Shaping an antibody to the surface of monooxygenase YdhR

The surface this antibody covers on the bacterial monooxygenase YdhR is largely a helical stretch of acidic residues and alanines, bordered by part of another helix and by loops. The binder is an Fv, made of the variable domains VH and VL. Every structure here is predicted, and every judgment of binding is computed from those structures, not measured.

The target's sequence is MKQLLVFEFPSTGPFGPEAEAAYADLADDIAGQEGLVWKVWTEDPQREVAGGVYLFADEASARAYVEKHTARLAGFGITDITATAYEVNEGLSRVDHALLER

The starting design is VH: QVQLVESGGGVVRPGRSLRLSCAASGFSISKFKMNWVRQAPGKGLEWVAYIRSSAGRKYYRDSVKGRFTISRDDSKNTLYLQMNSLRTEDTAVYYCARRGNPFSSDPDADPGMDVWGLGTTVTVSS VL: DIVMTQSPLSLSVTPGEPASISCRSSQSLQLPFLSTYFDWYLQKPGHSPQLLIYLVSNTASGVPDRFSGSGSGTEYTLKISRVEAEDVGVYYCMQDFRGSITFGQGTKLEIK

This is the structural model for those sequences.
Amino acid sequence: MKQLLVFEFPSTGPFGPEAEAAYADLADDIAGQEGLVWKVWTEDPQREVAGGVYLFADEASARAYVEKHTARLAGFGITDITATAYEVNEGLSRVDHALLER
Amino acid sequence: QVQLVESGGGVVRPGRSLRLSCAASGFSISKFKMNWVRQAPGKGLEWVAYIRSSAGRKYYRDSVKGRFTISRDDSKNTLYLQMNSLRTEDTAVYYCARRGNPFSSDPDADPGMDVWGLGTTVTVSS
Amino acid sequence: DIVMTQSPLSLSVTPGEPASISCRSSQSLQLPFLSTYFDWYLQKPGHSPQLLIYLVSNTASGVPDRFSGSGSGTEYTLKISRVEAEDVGVYYCMQDFRGSITFGQGTKLEIK
């Protein structure tokens, strides 16, 4: 069963192009994550939050990533992490042009 | 055994072109940022360019932008440097080096430039 | 671009004595929530460079523990607790800030 993860955590930046340059190694690491179909990086500078939306091929790979990434963020002192997992309604999502396979 | 081997150096006149190759063995370059670093005779190290493992984003020192092109062919496990409009100040030994990702847990690699080739010499003279 | 300035540029050391090399960057290399991309390299005479220290203070595989790195902001230091004859060569600091890599000018270490 495909899983959608939504991560959000407090962040004062960097954002935008500065974030792209600063976090490229992290993005490369995430791109190689087992079971990852895709990630969309999210940010809201006015609310001072950052995060991501991830699609994983199965529940086991999603759970493994949640443990890894939460530990990584905690290592940088980020403690107000929200991470929510959802099952994907694939039929409805395909009607709306969702890319559910890599 | 992890190894990088550069080739394609030579003696050329200013304004000409050369293409350097760097063949990797014992590991896949697909996981690594790949670098060219040069050293002019009797001088220090000077970074030239690197190319990232994913998305293929490329970075260059200012003095070579528009003249040099870095590229990788992961299926051939090979890094390239196309050098156009060569100048005498490009004369150097050119090293190929891999560089790991500090977020990766690769037990056989450190996040720095942990493997270098022996270099290939480029001489640009009139 | 970030300028990396090494001091001293040349160092002559009696075997068994400590040595210290500093590297100053023209701006802070630190970013929030990231390790600092700062390395030390050694180039022995007639050889390719080799990695000594990565991410400021981590010793690379196979590097003796007499080598240590430290620093923050704009100031970084490589220390050799007891210099040995095999440590002869040129030491370079290196930074990678937002995809722009620069090396210091090098510090030549010789045995007295």

Numbering runs sequentially along each chain and follows no antibody scheme. Binder residues carry VH or VL, and all others belong to the target. Each trial is compared with the parent, the best design up to that point.

Does VL arginine 98 to leucine make this a better binder? Yes, it is predicted to, and the mutation is kept. In CDR-L3, the arginine rests against Ala21, whereas the leucine contacts Glu18, Ala21 and Ala22. A nonpolar side chain probably suits the alanine methyl groups better than a long, charged one.

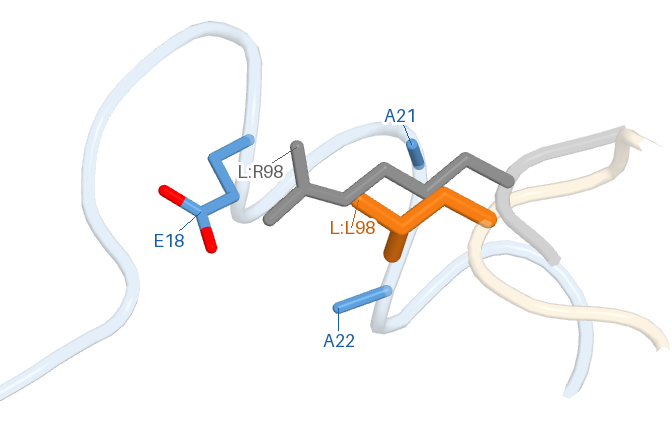
VL arginine 98 to leucine, with the old side chain gray, the new one orange, and target Glu18, Ala21 and Ala22 blue. Only one of the repeated predictions is pictured each time, with dashes for its possible hydrogen bonds; some don't hold up in repeat predictions, and the text doesn't count them.

Would you expect VH phenylalanine 103 to glutamate to loosen the binder's hold? Yes, the predicted hold loosens greatly. The parent's CDR-H3 ring lies against Asp25, Leu26, Asp29, Arg72 and Phe76. The variant cannot be placed reliably, so its contacts are unknown, but losing a broad nonpolar face while bringing negative charge toward aspartates is a likely cause.

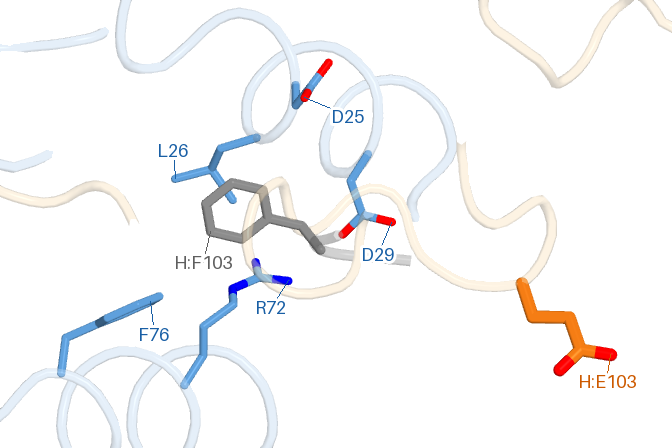
VH phenylalanine 103 to glutamate, overlaid on the parent's pose beside target Asp25, Leu26, Asp29, Arg72 and Phe76.

What is the verdict on VH lysine 33 to tyrosine? Strongly detrimental, by prediction. This CDR-H1 lysine forms a salt bridge with Asp25, and with tyrosine the model finds no convincing arrangement of the complex. A bulky, neutral ring presumably cannot stand in for the positive charge.

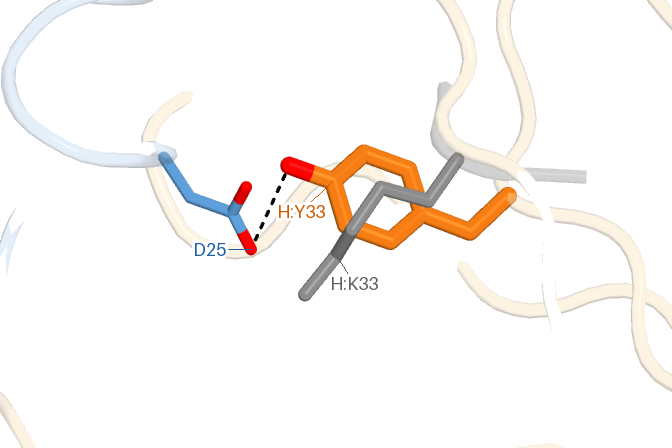
VH lysine 33 to tyrosine, with target Asp25.

Which word fits binding after VL leucine 98 to phenylalanine, stronger or weaker? Neither, as it is predicted to be about equal, and leucine stays. The ring keeps Glu18 and Ala22 as partners and trades Ala21 for Pro14. Either nonpolar side chain seems able to cover this patch.

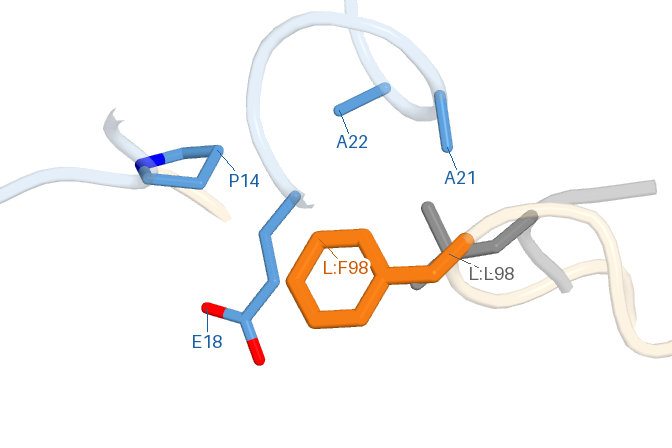
VL leucine 98 to phenylalanine, with target Pro14, Glu18, Ala21 and Ala22.

Where would you sort VL threonine 59 to arginine: stronger binder, weaker binder or no change? Essentially no change is predicted, and the parent stands. Neither side chain at this CDR-L2 position makes lasting contact, so the added charge apparently finds no partner.

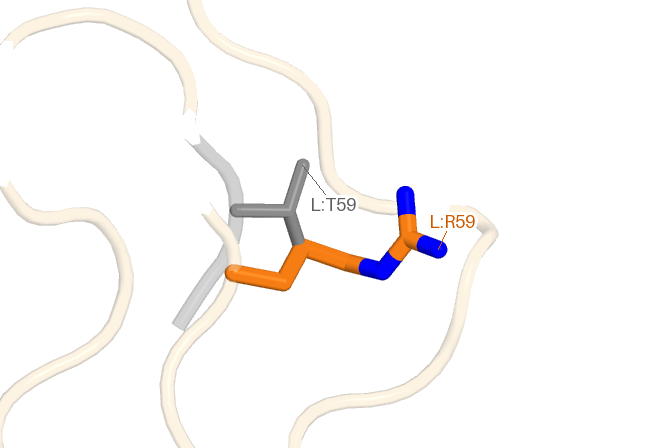
VL threonine 59 to arginine, with no target residue near enough to show.

Will VH serine 53 to proline, together with VL proline 32 to glutamate, let the binder engage more strongly? Yes, in the model, and both are carried forward. In CDR-H2, VH position 53 only grazes Asp28 before and after. In CDR-L1, VL Pro32 brushes Gly13 and Pro14, while the longer, polar glutamate hydrogen-bonds to Thr12. That bond may help, as may a stiffer CDR-H2, but the pair leaves the credit undivided.

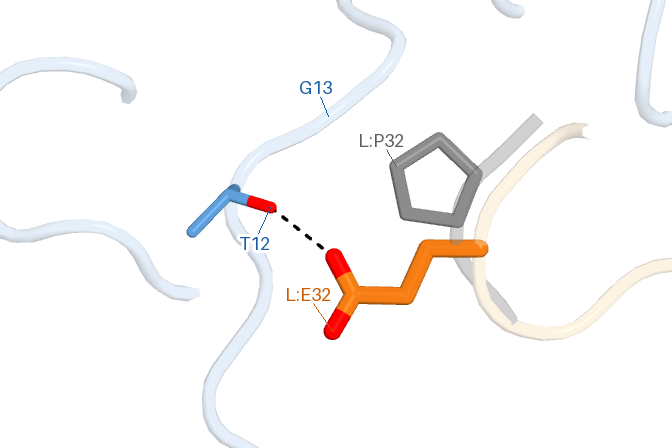
VL proline 32 to glutamate, with target Thr12 and Gly13.

Does VH serine 54 to histidine, with VL phenylalanine 33 to asparagine, make a better binder? Yes, the prediction improves, and both join the parent. The serine has no stable contact, but the histidine lies against Asp28 and Ala31 and hydrogen-bonds to the Asp28 backbone. Meanwhile VL position 33 gives up its packing against Phe76 and Ile78 for a faint touch of Phe76. The histidine's reach plausibly outweighs that loss, though neither mutation is tested alone.

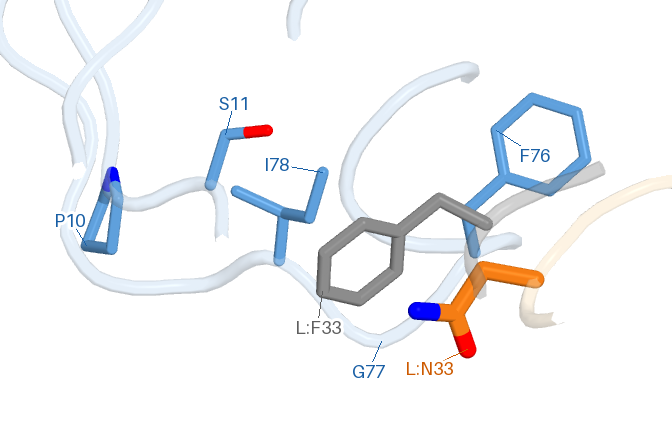
VL phenylalanine 33 to asparagine, with target Pro10, Ser11, Phe76, Gly77 and Ile78.

Would you expect VH arginine 52 to glutamate to loosen the hold? Yes, the computed hold loosens. This CDR-H2 arginine lies on Ala24 and forms salt bridges with Asp25 and Asp28. Glutamate merely skims Ala24, and the aspartates probably repel it. VL Leu98 picks up contact with Glu18, evidently too little to compensate.

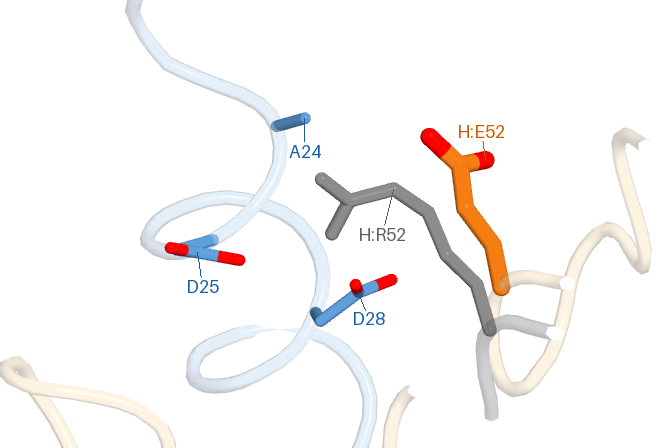
VH arginine 52 to glutamate, with target Ala24, Asp25 and Asp28.

And the verdict on VH serine 104 to aspartate? Neutral, as modelled, so serine remains. The CDR-H3 serine hardly reaches Asp29, and the aspartate puts a like charge near it, while VL Leu34 gains contact with Pro14. The effects may cancel, or both may be small.

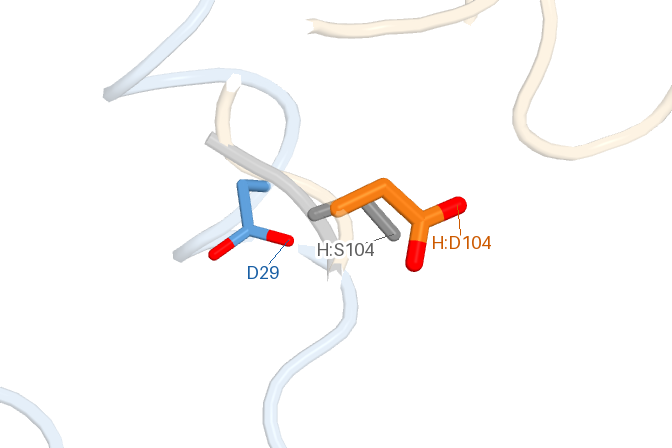
VH serine 104 to aspartate, with target Asp29.

Is binding stronger or weaker after VL tyrosine 37 to phenylalanine? Weaker, according to the prediction. The CDR-L1 tyrosine presses against Asp25 and hydrogen-bonds to it. Phenylalanine scarcely meets Asp25, and VL Leu98 also loses Ala22. Since the side chains differ only by a hydroxyl, its hydrogen bond very likely matters.

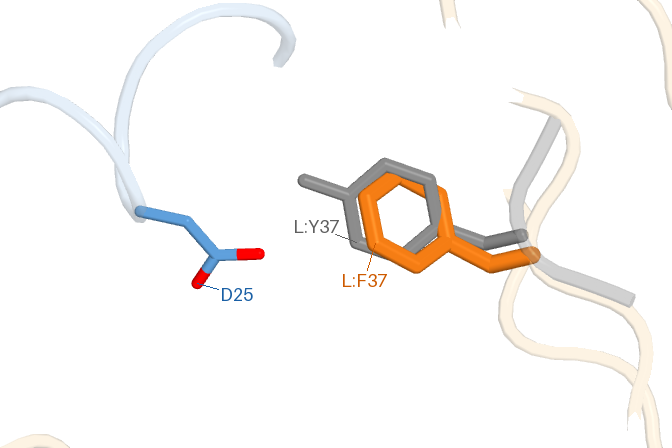
VL tyrosine 37 to phenylalanine, with target Asp25.

Which bin takes VH arginine 52 to serine plus VH phenylalanine 103 to tyrosine: stronger binder, weaker binder or no change? Weaker binder is the prediction. Serine loses the salt bridges and the Ala24 contact, leaving a glancing touch of Asp28. Tyrosine preserves the ring's packing against Asp25, Leu26, Asp29 and Phe76, along with a backbone hydrogen bond to Arg72. The missing arginine is therefore the likelier cause, although this trial does not isolate it.

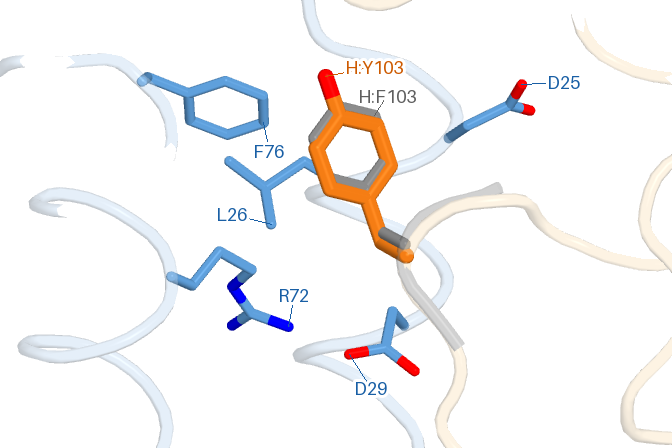
VH phenylalanine 103 to tyrosine, with target Asp25, Leu26, Asp29, Arg72 and Phe76.

Will VH histidine 54 to asparagine, with VL asparagine 33 to isoleucine, let the binder engage more strongly? No, it is predicted to engage less strongly. VH Asn54 hydrogen-bonds to Asp28 but lacks the histidine's backbone bond and its packing against Asp28 and Ala31. VL Ile33 exchanges a light touch of Phe76 for contact with Tyr23. This fits a useful role for the histidine ring, but either mutation could be responsible.

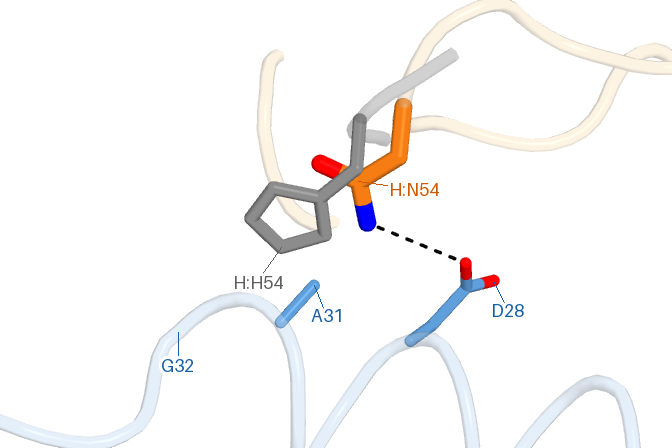
VH histidine 54 to asparagine, with target Asp28, Ala31 and Gly32.

Does VH arginine 52 to phenylalanine, with VL tyrosine 37 to asparagine, make a better binder? No, a worse one by prediction. The phenylalanine covers Ala24, Asp25 and Asp28 without salt bridges, and the short asparagine loses the tyrosine's hydrogen bond and most of its contact with Asp25. Elsewhere, VH His54 gains hydrogen bonding to Asp28 and contact with Gly32, while VH Phe103 loses Asp29. The gains apparently cannot replace the polar partners lost around Asp25.

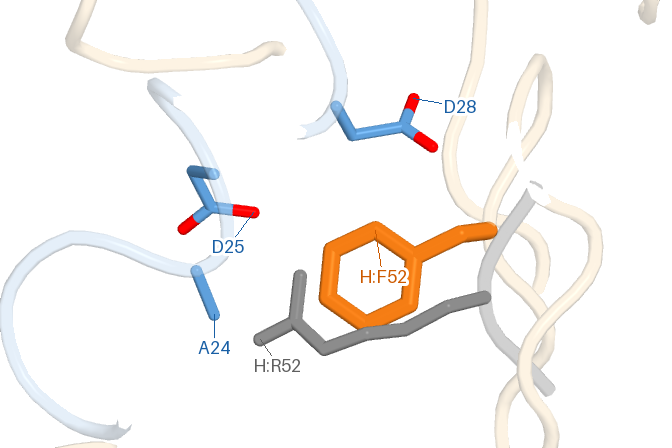
VH arginine 52 to phenylalanine, with target Ala24, Asp25 and Asp28.

Would you expect VH arginine 52 to lysine, with VH proline 53 to tyrosine, to loosen the hold? Yes, the modelled hold loosens sharply. In the parent, the arginine bridges Asp25 and Asp28 and the proline now sits against Asp28, but the variant has no trustworthy placement. Lysine keeps the charge yet lacks arginine's broad, forked tip, and tyrosine may crowd or reshape the loop. Either could explain the drop.

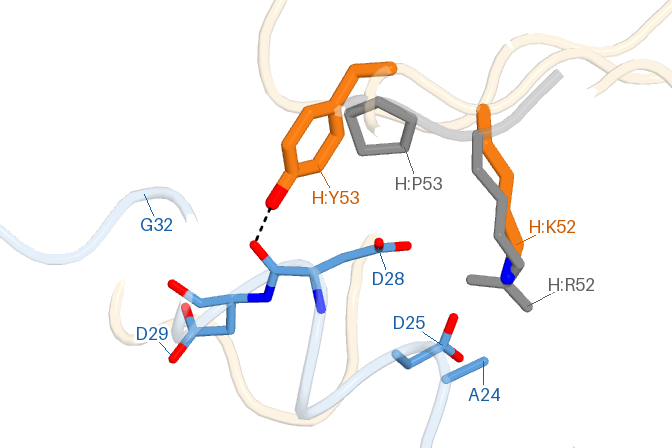
VH arginine 52 to lysine and VH proline 53 to tyrosine, with target Ala24, Asp25, Asp28, Asp29 and Gly32.

What is the verdict on VL serine 35 to proline? Beneficial, as computed, and the variant becomes the parent. The serine makes no consistent contact, whereas proline settles against Phe76, and nearby VL Asn33 now packs against Phe76 and Ile78. Proline's nonpolar ring and restricted backbone may hold CDR-L1 against this hydrophobic patch.

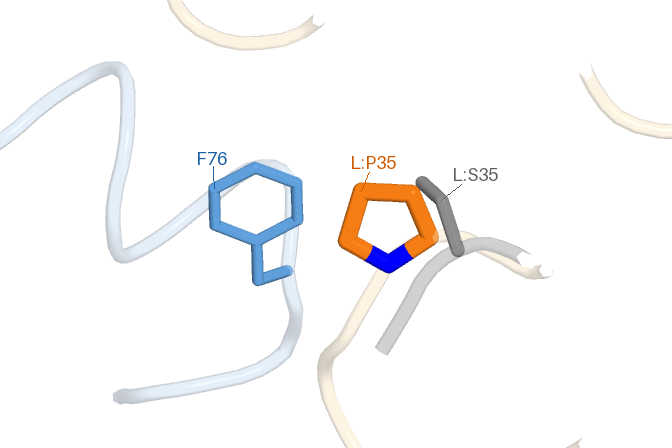
VL serine 35 to proline, with target Phe76.

Which word fits binding after VH arginine 52 to leucine, stronger or weaker? Much weaker, in the prediction. Leucine makes only marginal contact with Asp25 and Asp28, losing the salt bridges and the packing against Ala24, though VH His54 adds a backbone hydrogen bond with Asp28. Lost charge pairing is again the probable cost, but the contacts do not explain why leucine suffers a larger drop than glutamate.

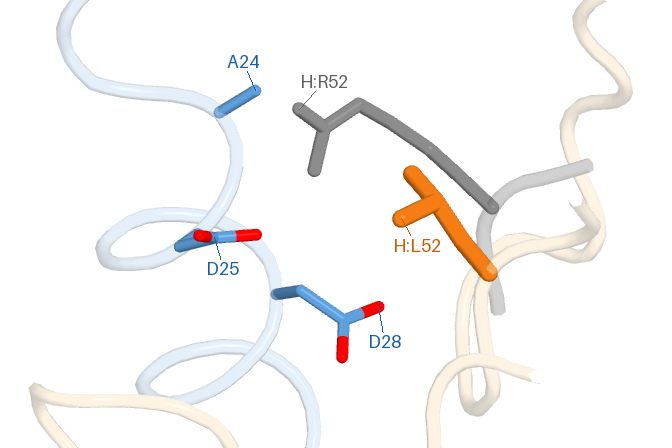
VH arginine 52 to leucine, with target Ala24, Asp25 and Asp28.

The best design of the series is thus the parent that gains VL Pro35. It also differs from the start by VH Pro53, VH His54, VL Glu32, VL Asn33 and VL Leu98. Its predicted binding is far better than the starting design's, and its interface is modelled with confidence.

Its sequence is VH: QVQLVESGGGVVRPGRSLRLSCAASGFSISKFKMNWVRQAPGKGLEWVAYIRPHAGRKYYRDSVKGRFTISRDDSKNTLYLQMNSLRTEDTAVYYCARRGNPFSSDPDADPGMDVWGLGTTVTVSS VL: DIVMTQSPLSLSVTPGEPASISCRSSQSLQLENLPTYFDWYLQKPGHSPQLLIYLVSNTASGVPDRFSGSGSGTEYTLKISRVEAEDVGVYYCMQDFLGSITFGQGTKLEIK

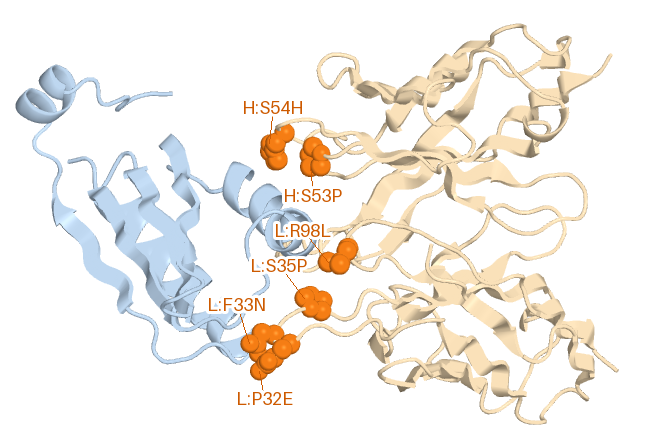
The final complex, with the target pale blue, the binder pale orange and side chains that differ from the start as orange spheres.

What, then, does this target want? The predictions favor surrounding Asp25 with positive charges and hydrogen-bond donors: lysine at VH 33, tyrosine at VL 37, and arginine at VH 52, which also pairs with Asp28. They favor an aromatic ring at VH 103 against Leu26 and Phe76. VH Asn101 and VH Pro102 also contact Asp25, and VH Arg57 pairs with Glu20, but these positions go untested.

Around that core, the predictions favor leucine or phenylalanine at VL 98 near Ala22, and proline at VL 35 against Phe76. Proline at VH 53 and histidine at VH 54 sit against Asp28, though their support comes only in pairs, with VL Glu32 and VL Asn33 respectively. Added charge at VL 59 or VH 104 brings no expected benefit. The changes to avoid, by these predictions, are putting an acid at VH 52 or VH 103, replacing the core's positive charges with neutral side chains, and removing the hydroxyl of VL Tyr37.